# Reading the interface between a minibinder and a DUF397 protein

The surface covered by this binder combined nonpolar side chains from a helix and neighbouring strands with a border of polar and charged residues. It belonged to a DUF397 domain-containing protein from Frankiaceae, and the 75-residue minibinder met it with two helices and their connecting loop.

Target sequence: MQQVPEYEEAPVYTDRQRRKPVLDGLSAVDLNWQHPAESNGAGGMCVEMAAVPGGIAIRDSSNPDVMLGCSAAEIDIFLRAVAGGEFNRFRLLADRA

Starting binder: MSQAEEVEDLLRRIEALQREAGDDEAVLDMLENFELFLETVRAGLYPPGISRFVVRAARVNIESIERVLARRRAQ

Predicted starting complex, target first:
């Protein structure tokens, strides 16, 4: 009996989606930074993400001038891996039902 | 508006913005990247919390792009 998978295949990323962003010349104050809703109670110390041309910038809000640039493909792969549980060992609440 | 309905609305707005952006590579880069993220939300491949975050980020950025392009037309 052959198994018939119903899973959606991983996307084939475009060159634009694979390209690393160039952060030189971008002003962090001009970006639309987003943070997790639960971070609102942390006194402004949170992980933030912003869209930039060519990808996503990530920062620690307490160190706002230091940004890490990732391509969209890199972020999509990371978020899918989180959904698959690949990073569960880093979760402090992982033992809850 | 449900999240699924908002995802479809945002994807339609991205298509319209891609036609309007011309050769603005920065805008085209951002639109193509949000298209990827929204399609992945639609496919159900992110955890619900991440899906909500992605949709909110897309909404904010698409509205920002729409305002920038509208301002260009007015000048």
């Amino acid at each position: 009996m052959q198994q018939v998978p119903e899973y959606e295949e991983a996307p084939v990323y475009t060159d634009r989606q694979r390209r690393k962003p160039v952060l030189d010349g971008l002003s962090a104050v001009d970006l639309n930074w987003q943070h997790p809703a639960e971070s609102n109670g942390a006194g402004g110390m949170c992980v933030e993400m912003a869209a930039v041309p060519g990808g996503i910038a990530i920062r620690d809000s307490s160190n706002p001038d230091v940004m890490l640039g990732c391509s969209a493909a890199e972020i999509d792969i990371f978020l899918r891996a989180v959904a698959g549980g690949e990073f569960n060992r880093f979760r402090l609440l992982a033992d809850r039902a | 508006m449900s999240q699924a309905e908002e995802v479809e609305d945002l994807l339609r707005r991205i298509e319209a913005l891609q036609r309007e952006a011309g050769d603005d590579e920065a805008v085209l880069d951002m639109l193509e990247n949000f298209e990827l993220f929204l399609e992945t939300v639609r496919a159900g491949l992110y955890p619900p919390g991440i899906s909500r975050f992605v949709v909110r980020a897309a909404r904010v950025n698409i509205e920002s792009i729409e305002r920038v392009l509208a301002r260009r037309r007015a000048q």

All structures and outcomes here came from computation, and no affinity was measured. In each round, substitutions were made in the best binder so far, called the parent sequence, and the variant was compared with it.

## Round 1: Phe34Leu

Phe34, in the binder's second helix, rested against target Ala51. With Phe34Leu introduced, the prediction was looser binding. The variant could not be placed reliably on the target, so any explanation is tentative, but leucine may have been too small to replace the ring. Phe34 stayed.

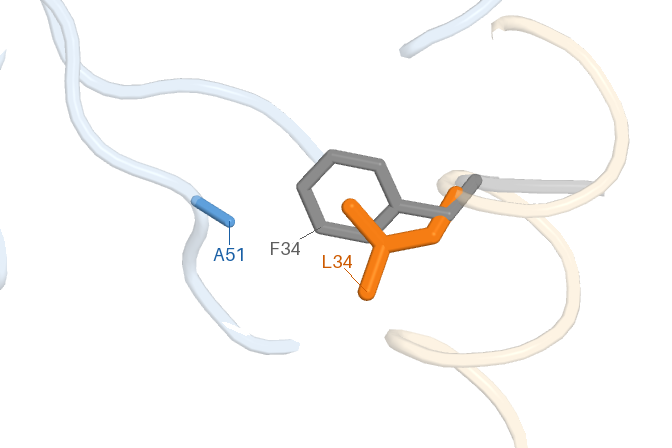
Binder Phe34Leu beside target Ala51, with the old side chain gray, the new one orange and the target blue. The close-ups each come from a single predicted structure, whose polar contacts are dashed; the text goes by what most predictions agree on, which may be fewer bonds.

## Round 2: Ala57Phe

Ala57, in the binder's third helix, only grazed target Gln34. Ala57Phe yielded a binder predicted to grip the target more firmly than the parent sequence.

The ring packed against target Gln34, Met49, Ala50, Ala51 and Ile56. It probably covered a largely nonpolar patch that a methyl group could not reach, outweighing the packing lost by binder Met30 and Val60. This variant became the parent sequence.

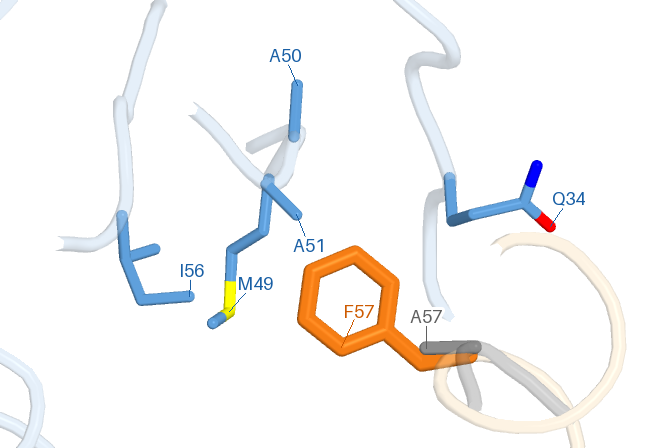
Binder Ala57Phe with target Gln34, Met49, Ala50, Ala51 and Ile56.

## Round 3: Leu36Phe + Val60Ala

Binder Leu36, in the second helix, lay against target Tyr13, Gln17, Ala72 and Asp76, while Val60, in the third, brushed target Asn32 and Gln34. Introducing both substitutions sharply decreased predicted affinity.

Phe36 retained only Tyr13 and Asp76, and Ala60 made a backbone hydrogen bond to Asn32. Binder Glu32 also lost its hydrogen bonds to target Thr14 and Gln17. The rigid ring may have fitted poorly, though the substitutions could not be judged separately. Neither was kept.

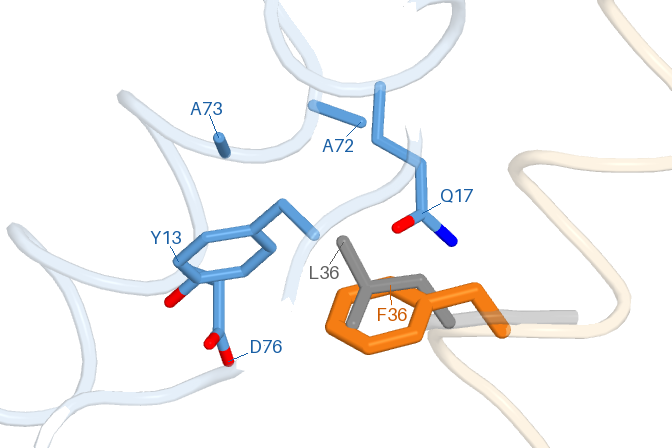
Binder Leu36Phe with target Tyr13, Gln17, Ala72, Ala73 and Asp76.

## Round 4: Leu36Asp

This substitution put a charge on the binder position that packed between target Tyr13, Gln17, Ala72 and Asp76. The bottom line on Leu36Asp was much poorer predicted binding.

Asp36 hydrogen-bonded to Gln17 but gave up leucine's packing, and binder Glu25 lost its salt bridge to target Arg16. A carboxylate was probably costly to bury, especially near the target's acidic Asp76. Leucine remained.

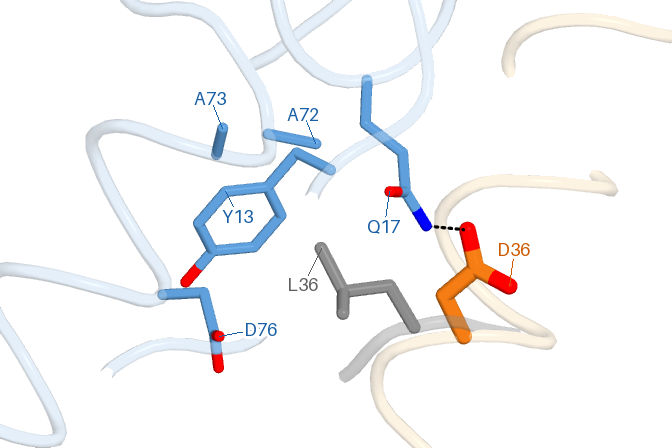
Binder Leu36Asp with target Tyr13, Gln17, Ala72, Ala73 and Asp76.

## Round 5: Leu36Ala + Tyr46Phe

Binder Leu36, the neighbour of target Tyr13 and Ala72, was changed together with loop residue Tyr46, which hydrogen-bonded to target Asp76 and touched Leu79. With this pair in place, binding was expected to be far looser.

No dependable model of the complex emerged. Alanine removed nonpolar bulk and phenylalanine removed a hydrogen-bonding hydroxyl, so either loss could have been responsible. Both were discarded.

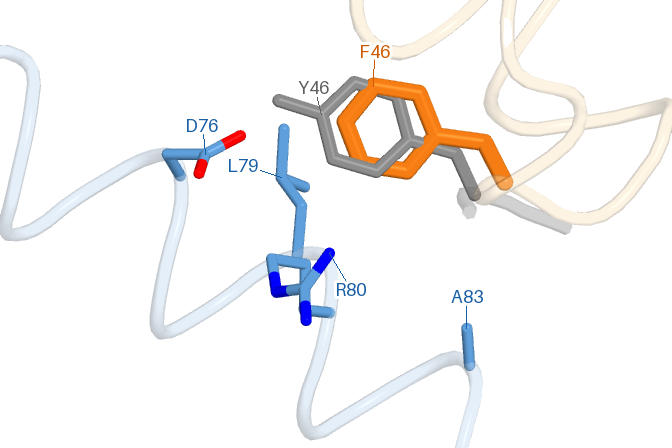
Binder Tyr46Phe with target Asp76, Leu79, Arg80 and Ala83.

## Round 6: Thr40Trp

Thr40, in the binder's second helix, hydrogen-bonded to target Asp76 and leaned on Arg80. Thr40Trp yielded a binder modelled as gripping much less firmly.

Its position on the target was uncertain. Tryptophan plausibly crowded a space suited to a small side chain, while also removing the hydroxyl that served Asp76. Threonine was retained.

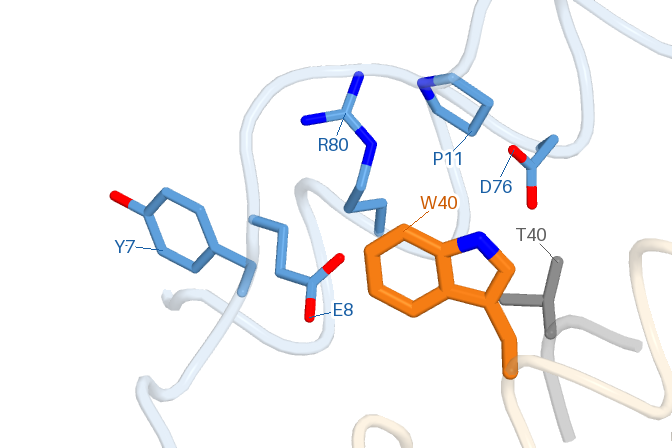
Binder Thr40Trp with target Tyr7, Glu8, Pro11, Asp76 and Arg80.

## Round 7: Glu32Asp

Glu32, in the binder's second helix, formed a salt bridge with target Arg16, hydrogen-bonded to Thr14 and Gln17, and packed along these residues. Introducing Glu32Asp decreased predicted affinity.

Asp32 still hydrogen-bonded to Thr14 and Gln17 but no longer engaged Arg16. The charge was the same, so the likely problem was reach, aspartate being one methylene shorter. The parent sequence was unchanged.

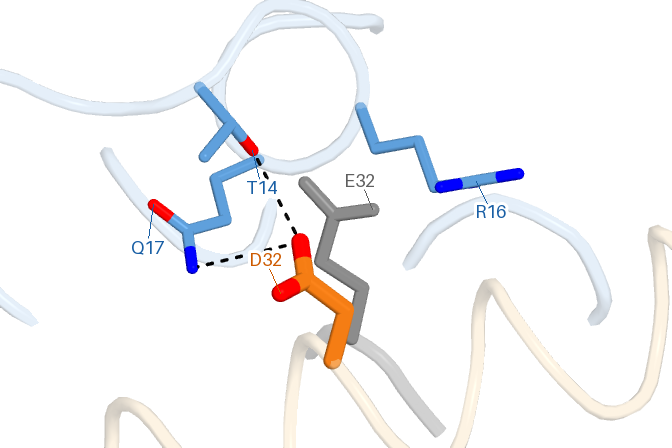
Binder Glu32Asp with target Thr14, Arg16 and Gln17.

## Round 8: Glu32Tyr

Here the binder glutamate linking target Thr14, Arg16 and Gln17 was exchanged for an aromatic residue. For Glu32Tyr, the computed verdict was much poorer binding.

Tyr32 merely lay against Arg16, without the salt bridge or hydrogen bonds. Together with the aspartate result, this suggested that the site needed both negative charge and sufficient length. Glu32 stayed.

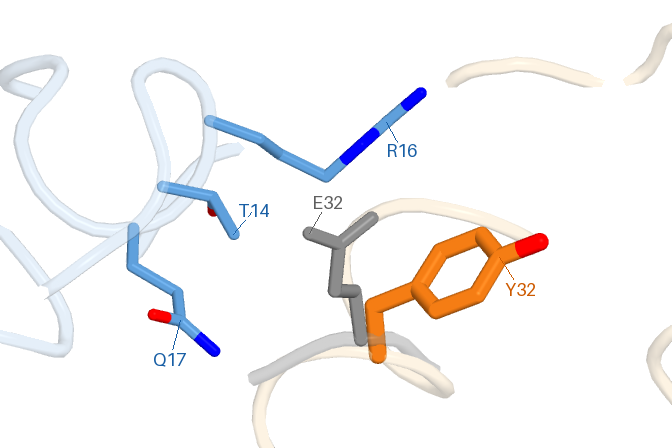
Binder Glu32Tyr with target Thr14, Arg16 and Gln17.

## Round 9: Asn33Val + Phe57Ile

Asn33, in the binder's second helix, touched target Ala72, and binder Phe57 covered the patch around target Met49 and Ile56. When both were replaced, the prediction was far looser binding.

The model gave no trustworthy arrangement of the two chains. Both new residues branch at the beta carbon, which suits helices poorly, and isoleucine lacks the ring's broad face. Their separate effects were unknown, and neither went forward.

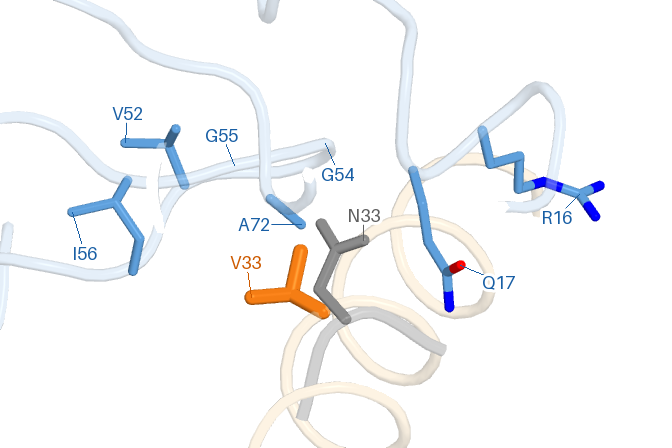
Binder Asn33Val with target Arg16, Gln17, Val52, Gly54, Gly55, Ile56 and Ala72.

## Round 10: Phe53Tyr

Phe53, in the binder's third helix, sat against target Gln34, His35 and Met49. Phe53Tyr yielded a binder expected to grip less firmly.

Tyr53 kept those neighbours, reached target Pro36 and gained hydrogen bonding with Gln34, so the contacts did not explain the decline. One possibility is that the hydroxyl cost more to strip of water than it repaid. Phenylalanine was kept.

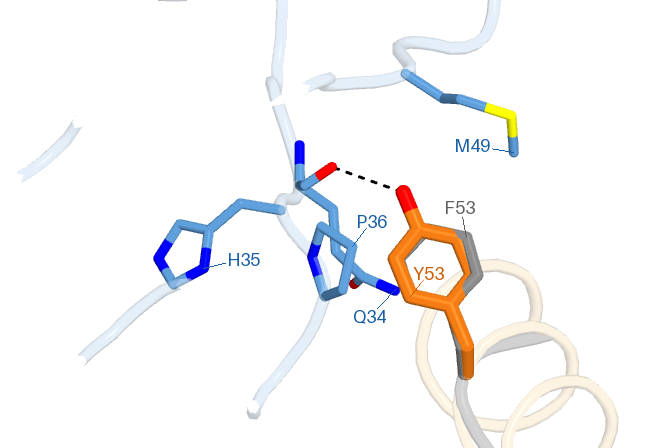
Binder Phe53Tyr with target Gln34, His35, Pro36 and Met49.

## Round 11: Glu25Pro + Leu36Val

In the binder's second helix, Glu25 paired with target Arg16, and Leu36 nestled among target Tyr13, Gln17, Ala72 and Asp76. Introducing these substitutions greatly decreased predicted affinity.

The complex could not be modelled with confidence. Proline removed a charge and could have disturbed the helix, while valine shortened a packing side chain. Either might have been at fault, and both were dropped.

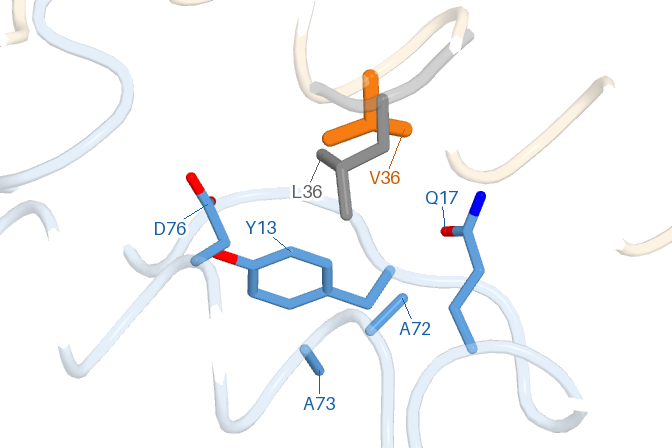
Binder Leu36Val with target Tyr13, Gln17, Ala72, Ala73 and Asp76.

## Round 12: Phe37Asp

Phe37, in the binder's second helix, packed against target Ile56, Ala72, Ile75 and Asp76. The bottom line on Phe37Asp was far poorer predicted binding.

No reliable bound structure resulted. Aspartate would have left nonpolar surface uncovered and brought a like charge close to Asp76, both plausible penalties. Phe37 remained.

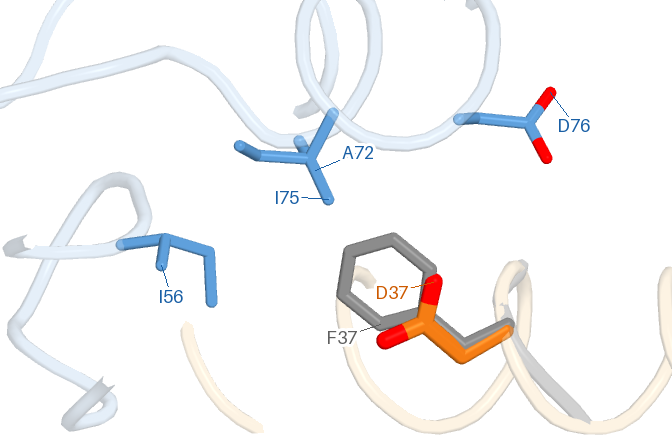
Binder Phe37Asp, overlaid on the parent sequence's pose, with target Ile56, Ala72, Ile75 and Asp76.

## Round 13: Ala26Asp

Ala26, early in the binder's second helix, touched target Pro53. With Ala26Asp introduced, predicted binding held about steady.

Asp26 made the same contact. The position probably lay at the rim, where a charge could remain in water. With no clear gain, alanine stayed.

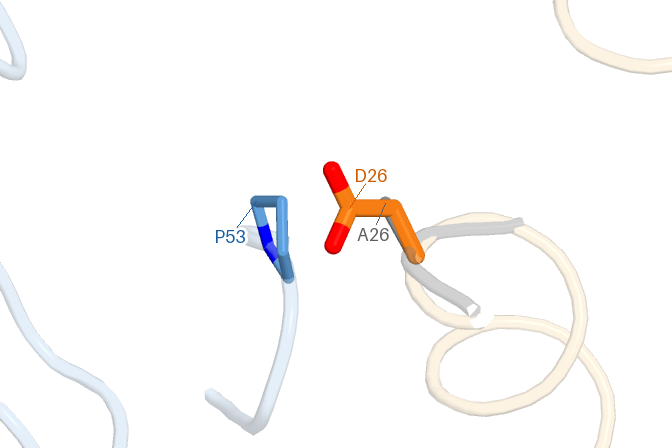
Binder Ala26Asp beside target Pro53.

## Round 14: Ala26Lys + Ser64Tyr

Binder Ala26 adjoined target Pro53, and Ser64, in the third helix, scarcely reached target Asn32. The pair yielded a binder with a weaker predicted grip.

Lys26 still touched Pro53, while Tyr64 found no lasting partner. These contacts offered little explanation and did not show which substitution was responsible. Neither was adopted.

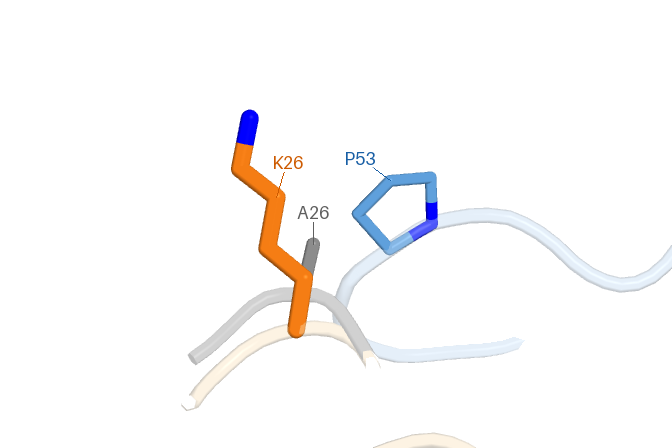
Binder Ala26Lys beside target Pro53.

## Round 15: Pro47Ala

Pro47, in the loop between the binder's second and third helices, rested on target Ala83. Introducing Pro47Ala increased predicted affinity.

Ala47 made only slight contact with Ala83, so direct packing did not account for the gain. Removing proline's backbone constraint may have let the loop settle more comfortably. This variant became the parent sequence.

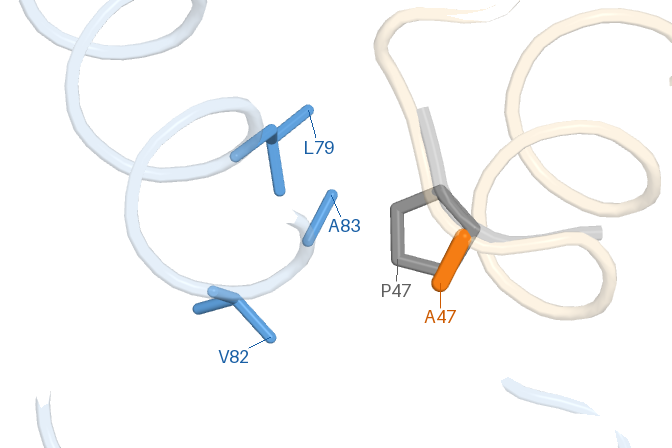
Binder Pro47Ala with target Leu79, Val82 and Ala83.

## Round 16: Phe37Asp

Phe37Asp was tried again, now alongside Ala47, with binder Phe37 still contacting target Ile56, Ala72, Ile75 and Asp76. The computed result was much poorer binding.

Once more the binder had no well-defined placement. The loop change had apparently not eased the need for a nonpolar group here, and Phe37 was retained.

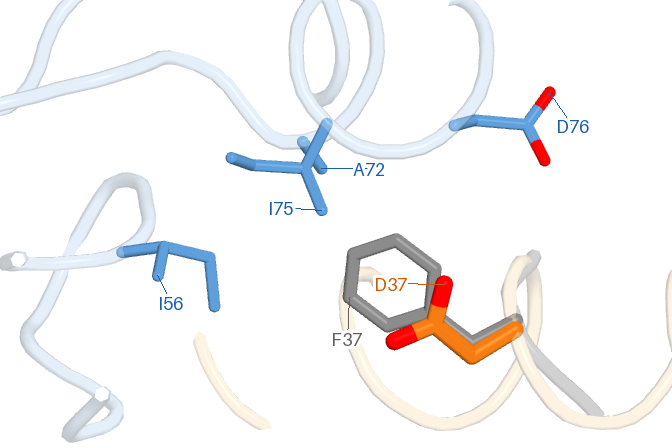
Binder Phe37Asp, superimposed on the parent sequence's pose, with target Ile56, Ala72, Ile75 and Asp76.

## Round 17: Asp29Ser + Asn33Asp

Binder Asp29 formed salt bridges with target Arg16 and Arg19 and touched Gly54. One helical turn along, Asn33 contacted target Ala72. With both substitutions introduced, the prediction was tighter binding.

Ser29 gave up the salt bridges but packed on Arg16, made a backbone hydrogen bond with it, and hydrogen-bonded to the Gly54 backbone. Asp33 kept Ala72, paired with Arg16 and hydrogen-bonded to Gln17. Moving the negative charge may have improved this polar network, although binder Glu32 and Leu36 lost some packing. Neither substitution was tested alone, and both entered the parent sequence.

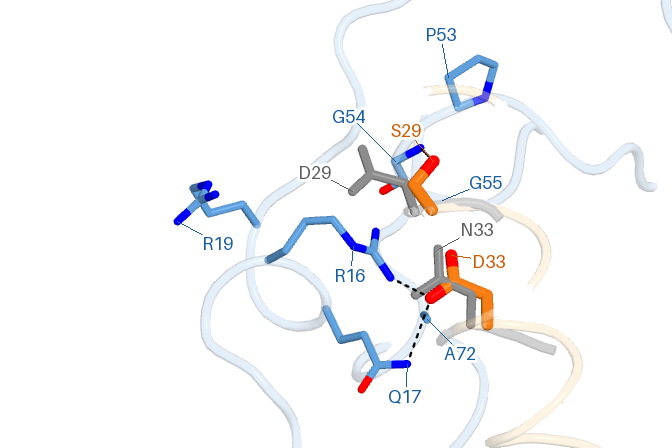
Binder Asp29Ser + Asn33Asp with target Arg16, Gln17, Arg19, Pro53, Gly54, Gly55 and Ala72.

## Round 18: Asp33Leu

Binder Asp33 engaged target Arg16, Gln17 and Ala72. Asp33Leu yielded a binder predicted to grip far less firmly.

Leu33 packed on target Gly55, Ile56 and Ala72, and binder Glu32 and Leu36 recovered their packing, but the salt bridge and hydrogen bond at position 33 disappeared. Those polar interactions were evidently worth more than the added nonpolar contact, at least alongside Ser29. Asp33 stayed.

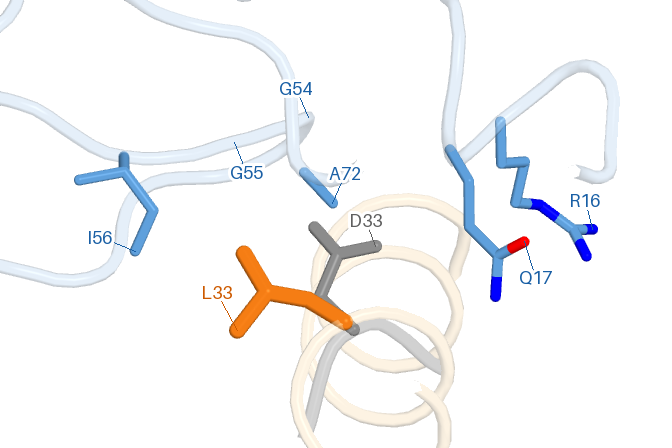
Binder Asp33Leu with target Arg16, Gln17, Gly54, Gly55, Ile56 and Ala72.

## What this target wants from a binder

The best design carried Asp29Ser + Asn33Asp + Pro47Ala + Ala57Phe. Its interface was modelled with confidence, and its predicted binding was far better than that of the starting binder.

Final binder: MSQAEEVEDLLRRIEALQREAGDDEAVLSMLEDFELFLETVRAGLYAPGISRFVVRFARVNIESIERVLARRRAQ

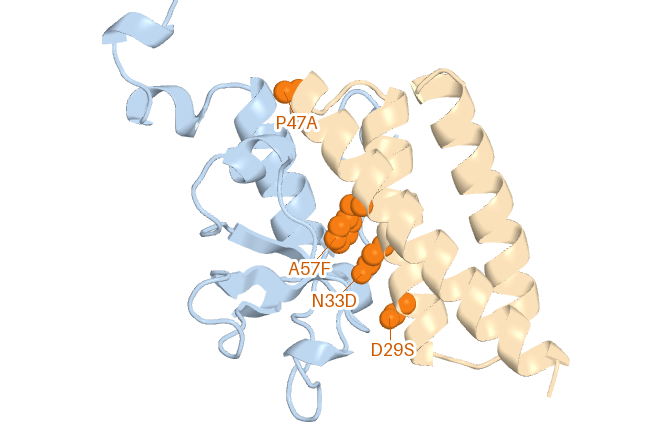
The final complex, with the target pale blue, the binder pale orange and side chains differing from the start as orange spheres.

The predictions favored phenylalanine at binder positions 34, 37, 53 and 57, covering the target surface around Met49, Ala51, Ile56 and Ile75. They also favored Leu36 against target Tyr13 and Ala72, though only its aspartate replacement was tested alone. Binder Met30 and Ile50 added nonpolar contacts but were never varied.

Around that core, the models preferred well-placed polar groups: binder Glu32 and Asp33, accompanied by Ser29, facing target Arg16 and Gln17, and the hydroxyls of binder Thr40 and Tyr46 facing target Asp76, with weaker evidence for Tyr46. Alanine was preferred to proline at binder position 47, while position 26 tolerated aspartate.

The predictions argued against acidic residues at binder positions 36 and 37, tryptophan at 40, tyrosine at 53, a shorter or uncharged side chain at 32, and leucine at 33 or 34. Overall, they favored filling open nonpolar surface while preserving the charge pairing at its edge.